The target is a peptidyl-prolyl cis-trans isomerase: MVNPTMFNISMDGEPLGSISFKLFADKVPKMAENFHALSIGEKGLGYKGSCFHRIILGFMCQGGDFTCHDGTGGRSICGEKFDDEGFILKHTGPGILSTANAGPNTNGSEFFTCTAKTEWLDGKHMVSGKLKEGMNIVEAMRHFGSRNGKTSKKITTADCGQI

The starting antibody Fv, numbered sequentially along each chain: VH: EVQLLESGGGLVQPGGSLRLSCAASGFDFKDGWLSWVRQAPGKGLEWVSTIIGSDGNTYDAESVKGRFTISRDNSKNTLYLQMNSLRAEDTAVYYCAKEDVGFFYFSNDEAEFPWGQGTLVTVSS VL: QSALTQPRSVSGSPGQSVTISCTGTRSDPVKDDGVSWYQQHPGKAPKVIIYDVSIRPSGVPDRFSGSKSGNTASLTISGLQAEDEADYYCSADYGVDQLFGGGTKVTVL

Modelled complex:
């Protein structure tokens, strides 16, 4: 059992609002614990202060690179990449929380929340949760995205934790 | 095979209207960005308008904003460009094009960027 | 005026190399973006020959290569052949807009 997480989002340092995620620990227990641990700052690591570095129009908002801030870094709570736990859950629409990776069995800290159905990712990326509250904030974040994902404003997790 | 085929071009007077069609085959219409790009005779390429297949949001070049409307019909797998208040400077070959969207992290997958053959629109008195 | 600047023309003899530059004129669209290159023969539709700076789609000869340094992308055609005579356009995204360069005519002498 893993408590929901909450992210306080800022845009160029100004509060935008809060989003919260329900995690599917029964389906992807290691990924859910990793995301939760990084959300609460366990071991002094995590998402607080990190940015959503890639927001692609009609697709998703991606973040979780708290070491390099550009999609090339980040790490799991245990420090290493870890294996896929399975692909039972599907990318069914807006609000899905999923994992970024660099191929099979390369999970770390990066994640994305979908703004559309992204079914072509099924079988390739683990669905780890879904948005519980704050879809309106995710839609507001999308306004600062682009065709290639570069953001027009710095979108930051100013604070995060558990509910 | 992914294919795009434009139609609906022709001769029209200034101030007139015309609707272009682009029939698509070989891909899920909702998976990509669909665009109109035009080329005036003897000139370069100019982006006109884009519709995002997944959510239907549209973006227009400033030169056509308020006059042209991109749209789609998913049941017919067809992209449209409604052109109103046509001007002489709108004379061009109009191409439809698709751009892939998404992650290529498992990338043995090659992105595809199909273009149609174009359809000529001539705006002249 | 195009937001991406290309030379109007370049020329080379068969077997030589030519390079076409594509430079952003505002807001570093080339520096911060994946650049694409299009080849267009007379009377034909454009064809993507390079995307995401340096990736060749299947079927594009390996004599075409792309690179980027700062706000300038480059397309290099090595081992120039008569069939490479065409117009070449660079493209980059800026926010929601798609930008094209003004085009470069390659002449094979």
């Amino acid at each position: 059992m893993v408590n929901p997480t909450m992210f306080n989002i800022s845009m160029d340092g100004e509060p935008l609002g809060s989003i919260s995620f329900k995690l599917f620990a029964d389906k992807v227990p290691k990924m859910a614990e990793n995301f939760h641990a990084l959300s609460i700052g366990e071991k002094g690591l995590g998402y607080k202060g990190s940015c959503f570095h890639r927001i692609i129009l009609g697709f998703m908002c991606q973040g979780g690179d708290f070491t390099c801030h550009d999609g090339t870094g980040g790490r799991s709570i245990c420090g290493e990449k870890f294996d896929d736990e399975g692909f039972i859950l599907k990318h069914t629409g807006p609000g899905i929380l999923s994992t970024a990776n660099a191929g099979p069995n390369t999970n770390g800290s990066e994640f994305f929340t979908c703004t559309a159905k992204t079914e072509w990712l099924d079988g390739k990326h683990m669905v780890s949760g879904k948005l519980k509250e704050g879809m309106n904030i995710v839609e507001a974040m999308r306004h600062f995205g682009s065709r290639n994902g570069k953001t027009s404003k710095k979108i930051t997790t100013a604070d995060c934790g558990q509910i | 095979e992914v294919q795009l085929l434009e139609s609906g071009g022709g001769l029209v007077q200034p101030g007139g209207s015309l609707r272009l069609s682009c029939a698509a085959s070989g891909f899920d219409f909702k998976d990509g960005w669909l665009s109109w790009v035009r080329q005036a005779p003897g000139k370069g390429l100019e982006w006109v308008s884009t519709i995002i297949g997944s959510d239907g949001n549209t973006y227009d070049a400033e030169s056509v904003k308020g006059r042209f409307t991109i749209s789609r019909d998913n049941s017919k797998n067809t992209l449209y460009l409604q052109m109103n208040s046509l001007r002489a400077e709108d004379t061009a070959v109009y191409y439809c094009a698709k751009e892939d969207v998404g992650f290529f992290y498992f990338s043995n997958d090659e992105a595809e960027f199909p273009w149609g053959q174009g359809t000529l629109v001539t705006v002249s008195s | 005026q195009s937001a991406l600047t290309q030379p109007r023309s370049v020329s080379g003899s068969p077997g030589q190399s030519v390079t076409i530059s594509c430079t952003g004129t505002r807001s570093d669209p080339v520096k911060d973006d994946g650049v694409s290159w299009y080849q267009q023969h007379p009377g034909k539709a454009p064809k993507v020959i390079i995307y995401d700076v340096s990736i060749r789609p299947s079927g594009v000869p390996d004599r075409f290569s792309g690179s980027k340094s700062g706000n300038t992308a480059s397309l290099t055609i090595s081992g120039l052949q008569a069939e490479d005579e065409a117009d070449y356009y660079c493209s980059a995204d800026y926010g929601v807009d798609q930008l094209f360069g003004g085009g470069t005519k390659v002449t094979v002498l």

All structures and outcomes here are computed predictions, with no experimental check.

The first mutant combines heavy Ser35Trp, Ser54Asp, Asn57Arg and Tyr105Phe. In CDR-H2, Ser54 hydrogen-bonds to the backbone of target Gly58; in CDR-H3, Tyr105 bonds to target Gln62. The other two make little contact. It underperforms in silico, so the starting design remains the reference. The pose shifts and heavy Phe105 settles against target Phe59, Met60 and Phe112, but both hydrogen bonds disappear, along with bonds to target Arg147, which may outweigh the new packing.

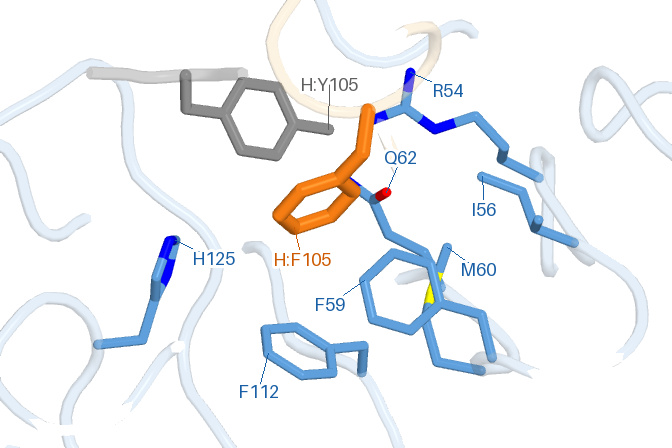
Heavy Tyr105Phe near target Phe59, Met60 and Phe112, with the old side chain gray, the new one orange and target residues blue. Only one of the repeated predictions is pictured each time, with dashes for its possible hydrogen bonds; the text counts only contacts that most of the models share.

Next come heavy Ile52Phe and Tyr105His with light Asp93Tyr. Ile52 rests on target Leu57 and Gly58, Tyr105 on target Asn101, Ala102 and His125, and Asp93 in CDR-L3 forms a salt bridge with target Arg147. The modelled interaction gets much weaker. No reliable pose emerges, though a neutral tyrosine could not preserve that charge pair.

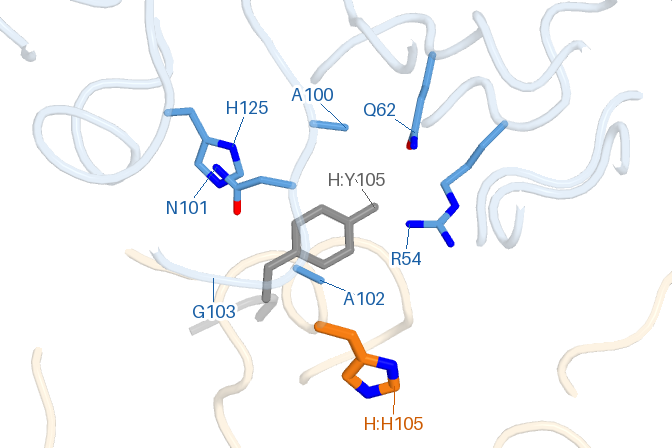
Heavy Tyr105His near target Gln62, Asn101 and His125.

Heavy Ser54Met, Asp55Tyr and Gly102Ala are tried with light Gly34Ser. Ser54 bonds to target Gly58, Asp55 pairs with target Arg142, and both glycines only graze the target. This mutant underperforms in silico. Its placement is uncertain, but trading small polar CDR-H2 anchors for bulky side chains is a plausible cost.

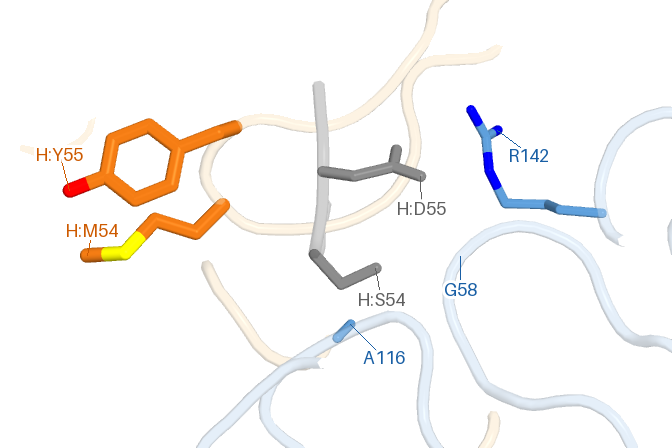
Heavy Ser54Met and Asp55Tyr overlaid on the earlier pose, near target Gly58 and Arg142.

Another mutant carries heavy Thr50Glu and Phe106Tyr plus light Gly95Glu. Thr50 and the Gly95 backbone hydrogen-bond to target Arg147, while Phe106 lies against target Pro104 and Lys124. In silico it underperforms badly, with no dependable pose. Heavy Glu99 and light Asp93 already pair with that arginine, so more acids may crowd the site with negative charge.

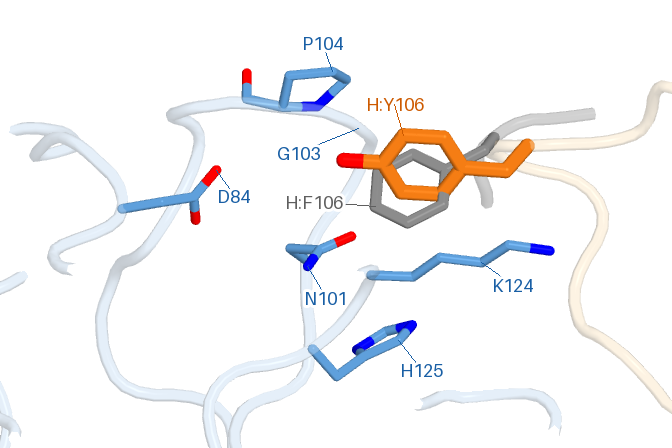
Heavy Phe106Tyr near target Pro104, Lys124 and His125.

Heavy Ile52Leu, Phe103Glu and Tyr105Val change residues that contact target Leu57, Leu121 and Gln62, respectively. The modelled interaction weakens. Two CDR-H3 rings go at once, but without a trustworthy pose the cause stays open.

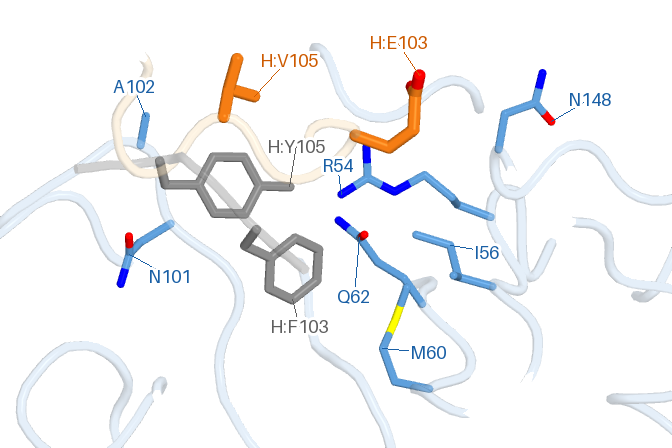
Heavy Tyr105Val and Phe103Glu near target Arg54, Met60 and Gln62.

With heavy Ser54Lys, Tyr59Arg and Asp109Glu, the contacts at stake are the bond to target Gly58, packing on target Leu57 and a salt bridge to target Lys124. The result is a far weaker modelled interaction. The pose is unresolved; the added positive charges may sit poorly near target Arg142 and Arg147.

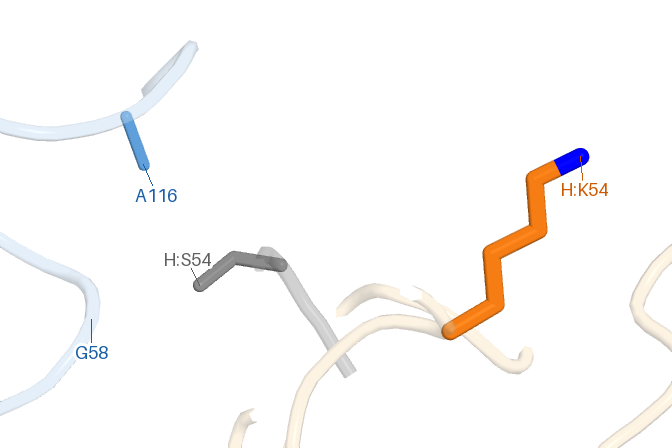
Heavy Ser54Lys overlaid on the earlier pose, near target Gly58 and Ala116.

Heavy Asn57Tyr and Phe104Arg are joined by light Val96Ile. Asn57 brushes target Arg142, Phe104 has no lasting contact, and Val96 leans on target Leu57. This mutant outperforms in silico and becomes the reference. In a shifted pose, heavy Tyr57 covers target Gly58, light Ile96 keeps the leucine contact, and CDR-H1 packs against target Glu119 and Trp120. Heavy Arg104 hardly engages, so the broader packing seems the likelier explanation.

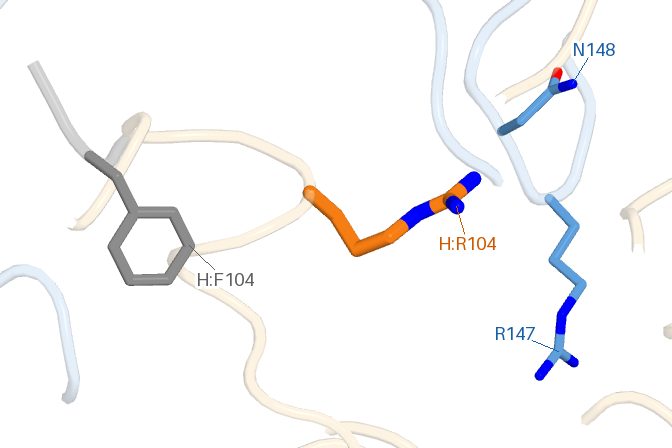
Heavy Phe104Arg near target Arg147 and Asn148, with the old binder overlaid on the new pose.

On that background come heavy Asp31Gly and light Gly95Arg and Gln98Leu. Asp31 in CDR-H1 presses on target Trp120, Gly95 bonds backbone to backbone with target Arg147, and Gln98 skims the same arginine. The modelled interaction strengthens, and all three carry forward. Light Arg95 keeps the backbone bond, light Ile96 adds its own to Arg147, and heavy Trp33 reaches target Phe59. Removing an acid near target Glu119 may also help, though no mutation is isolated.

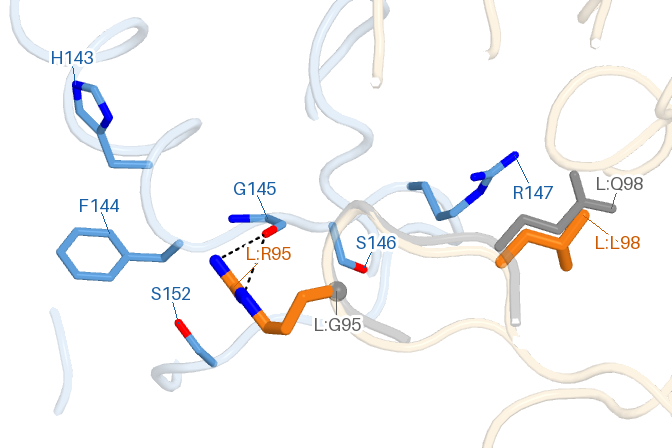
Light Gly95Arg and Gln98Leu near target Ser146 and Arg147.

Heavy Gly31Ser and Ser107Leu with light Val30Ile alter peripheral positions: Gly31 grazes target Trp120, Ser107 grazes target Asn101 to Gly103, and Val30 has no stable contact. The mutant underperforms in silico. Heavy Ser31 packs on the tryptophan, but heavy Tyr59 loses target Arg147 and heavy Phe106 loses target Ala100, perhaps a poor exchange.

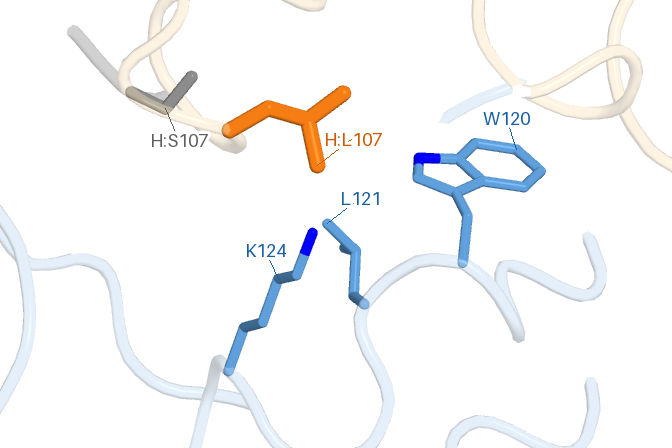
Heavy Ser107Leu near target Trp120, Leu121 and Lys124, with the old binder overlaid on the new pose.

Then come heavy Gly31Val, Gly53Phe, Tyr57Arg and Phe103Leu. Both glycines skirt target Trp120, Phe103 packs on it, and Tyr57 covers target Leu57 and Gly58. The modelled interaction gets weaker. Heavy Arg57 pairs with target Glu139 but sits close to the like charge of target Arg142, as in the first mutant. That repulsion, and heavy Trp33 leaving target Phe59, could explain the drop.

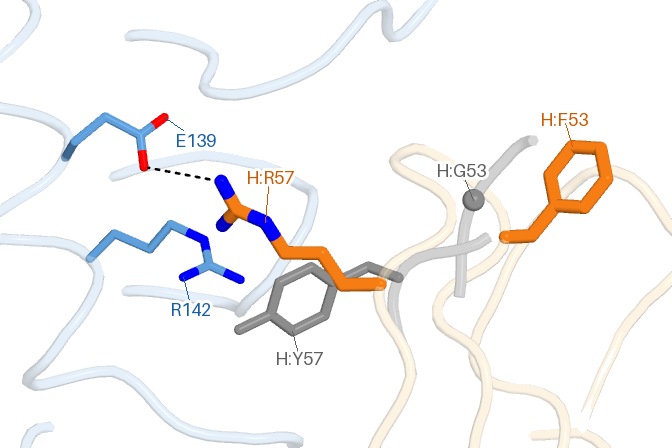
Heavy Tyr57Arg and Gly53Phe near target Glu139 and Arg142, with the old binder overlaid on the new pose.

Heavy Asp28Gly and Gly31Asp accompany light Asp93Glu and Ile96Thr. The heavy positions lightly touch target Trp120, while Asp93 forms a salt bridge and Ile96 a backbone bond with target Arg147. In silico, this underperforms. Both links vanish, although light Glu93 keeps the charge, which suggests that side-chain length matters here.

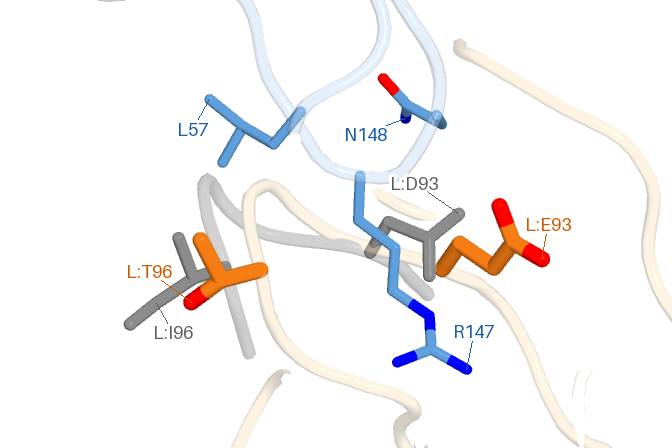
Light Asp93Glu and Ile96Thr near target Leu57, Arg147 and Asn148.

Heavy Gly31Ser, Tyr57Pro and Phe103Val are combined with light Asp97Ser. Tyr57 lies on target Leu57 and Gly58, Phe103 on target Trp120, and the others make only glancing contact. A weaker modelled interaction follows. The pose moves, proline gives up the tyrosine's packing, and CDR-H2 loses hydrogen bonds to target Lys117 and Glu119, possibly because proline reshapes the loop.

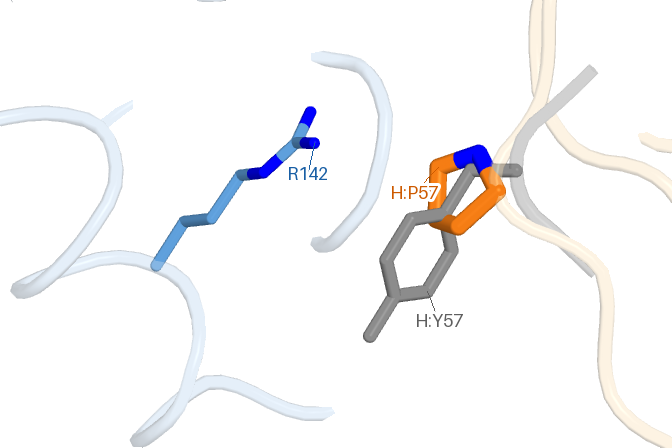
Heavy Tyr57Pro near target Arg142, with the old binder overlaid on the new pose.

Heavy Phe103Glu and Tyr105Val return, now with heavy Ser54Gly and light Gly34Tyr. In this reference, Phe103 packs on target Trp120 and Tyr105 on target Arg54, Ser54 bonds to target Glu119, and Gly34 in CDR-L1 brushes target Asn148. The mutant outperforms in silico and takes over as the reference. Heavy Val105 packs on target Phe59 and bonds through its backbone to Arg54, while heavy Phe106 gains target Leu121. The smaller valine may let the loop seat better. The same CDR-H3 pair appeared in a mutant that underperformed, so its effect probably depends on the pose and accompanying mutations.

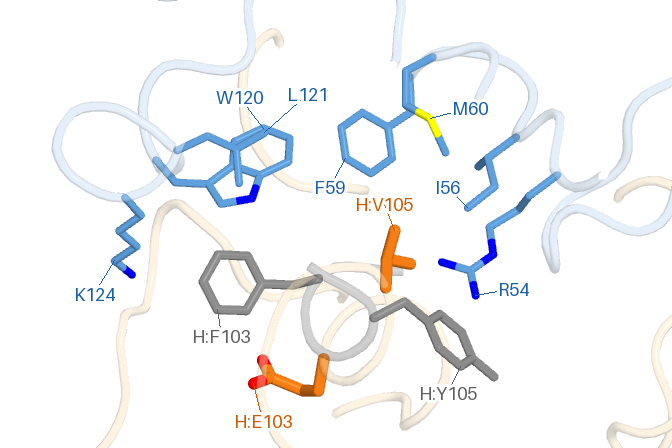
Heavy Tyr105Val and Phe103Glu near target Arg54, Phe59 and Trp120.

Heavy Asp55Phe is tested with light Asp33Asn and Tyr34Thr. Asp55 bonds to the backbone of target Lys117, despite lying near the acidic target Glu119, and both light residues skim target Lys150. The modelled interaction weakens sharply. Phenylalanine still touches Lys117 but cannot make the bond, and heavy Phe106 loses target Ala100. Light Asn33 gains a bond to target Asn148 as light Asp93 loses one, apparently offering little compensation.

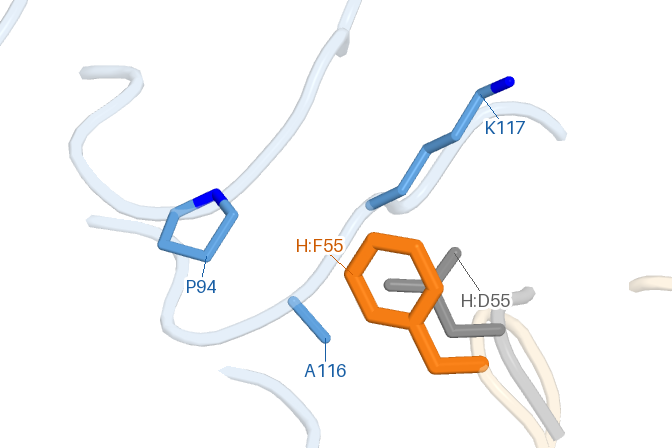
Heavy Asp55Phe near target Ala116 and Lys117.

Heavy Gly53Tyr, Glu99Trp and Phe106Met come next. Gly53 is just within reach of target Trp120, Glu99 pairs with target Arg147, and Phe106 fills a pocket including target Phe59, Met60, Phe112 and Leu121. This underperforms by a wide margin in silico. No credible pose results; losing both the salt bridge and the buried ring is a likely cause.

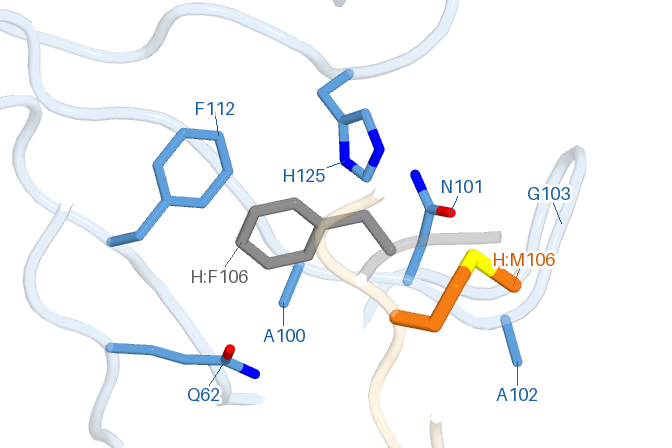
Heavy Phe106Met near target Gln62, Phe112 and His125.

Light Tyr34Thr, Asp93His and Asp97Glu follow. Asp93 pairs with target Arg147 and hydrogen-bonds to target Asn148, while Tyr34 and Asp97 only brush that loop. The modelled interaction is weaker. Light His93 still packs there but makes neither polar link, suggesting that filling the space cannot replace the carboxylate.

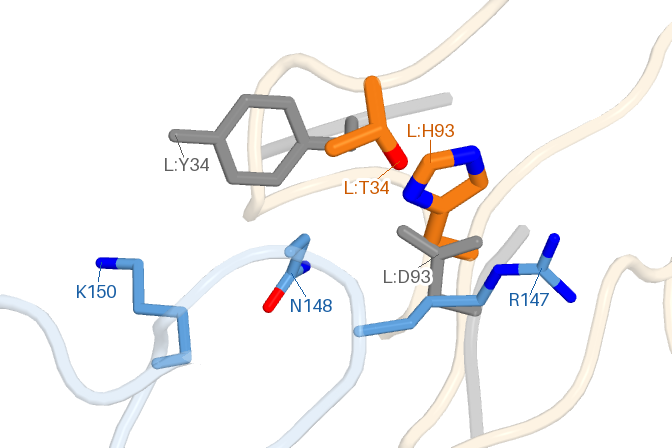
Light Asp93His and Tyr34Thr near target Arg147, Asn148 and Lys150.

The best design carries heavy Asp31Gly, Ser54Gly, Asn57Tyr, Phe103Glu, Phe104Arg and Tyr105Val, with light Gly34Tyr, Gly95Arg, Val96Ile and Gln98Leu. It far outperforms the start in silico, with a confidently predicted interface: VH: EVQLLESGGGLVQPGGSLRLSCAASGFDFKGGWLSWVRQAPGKGLEWVSTIIGGDGYTYDAESVKGRFTISRDNSKNTLYLQMNSLRAEDTAVYYCAKEDVGERVFSNDEAEFPWGQGTLVTVSS VL: QSALTQPRSVSGSPGQSVTISCTGTRSDPVKDDYVSWYQQHPGKAPKVIIYDVSIRPSGVPDRFSGSKSGNTASLTISGLQAEDEADYYCSADYRIDLLFGGGTKVTVL

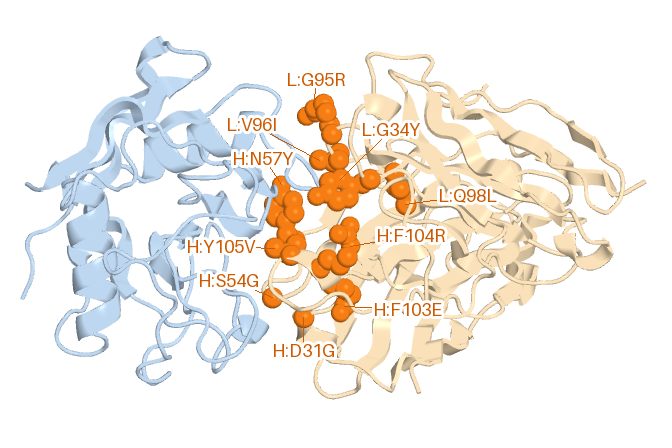
The final complex, with the target pale blue, the binder pale orange and the mutated side chains as orange spheres.

Since mutations always came in groups, preferences at single positions are inferences. The predictions favor an aromatic ring at heavy 106 in the largely hydrophobic pocket of target Phe59, Met60, Phe112, Leu121 and His125. In this pose, a compact valine suits heavy 105, with heavy Trp33 and Ile52 also covering Phe59. Tyrosines at heavy 57 and 59 suit the target's Leu57–Gly58 loop.

The polar anchor is target Arg147, held by the acids heavy Glu99 and light Asp93, the hydroxyl of heavy Thr50, and the backbone of light 95 and 96. At the edge, the predictions favor heavy Asp55 bonding to target Lys117, and glycine at heavy 31 beside target Trp120. They argue against replacing or lengthening the anchoring acids, adding more acids around them, putting arginine at heavy 57 beside target Arg142, and introducing bulky side chains at heavy 53 to 55.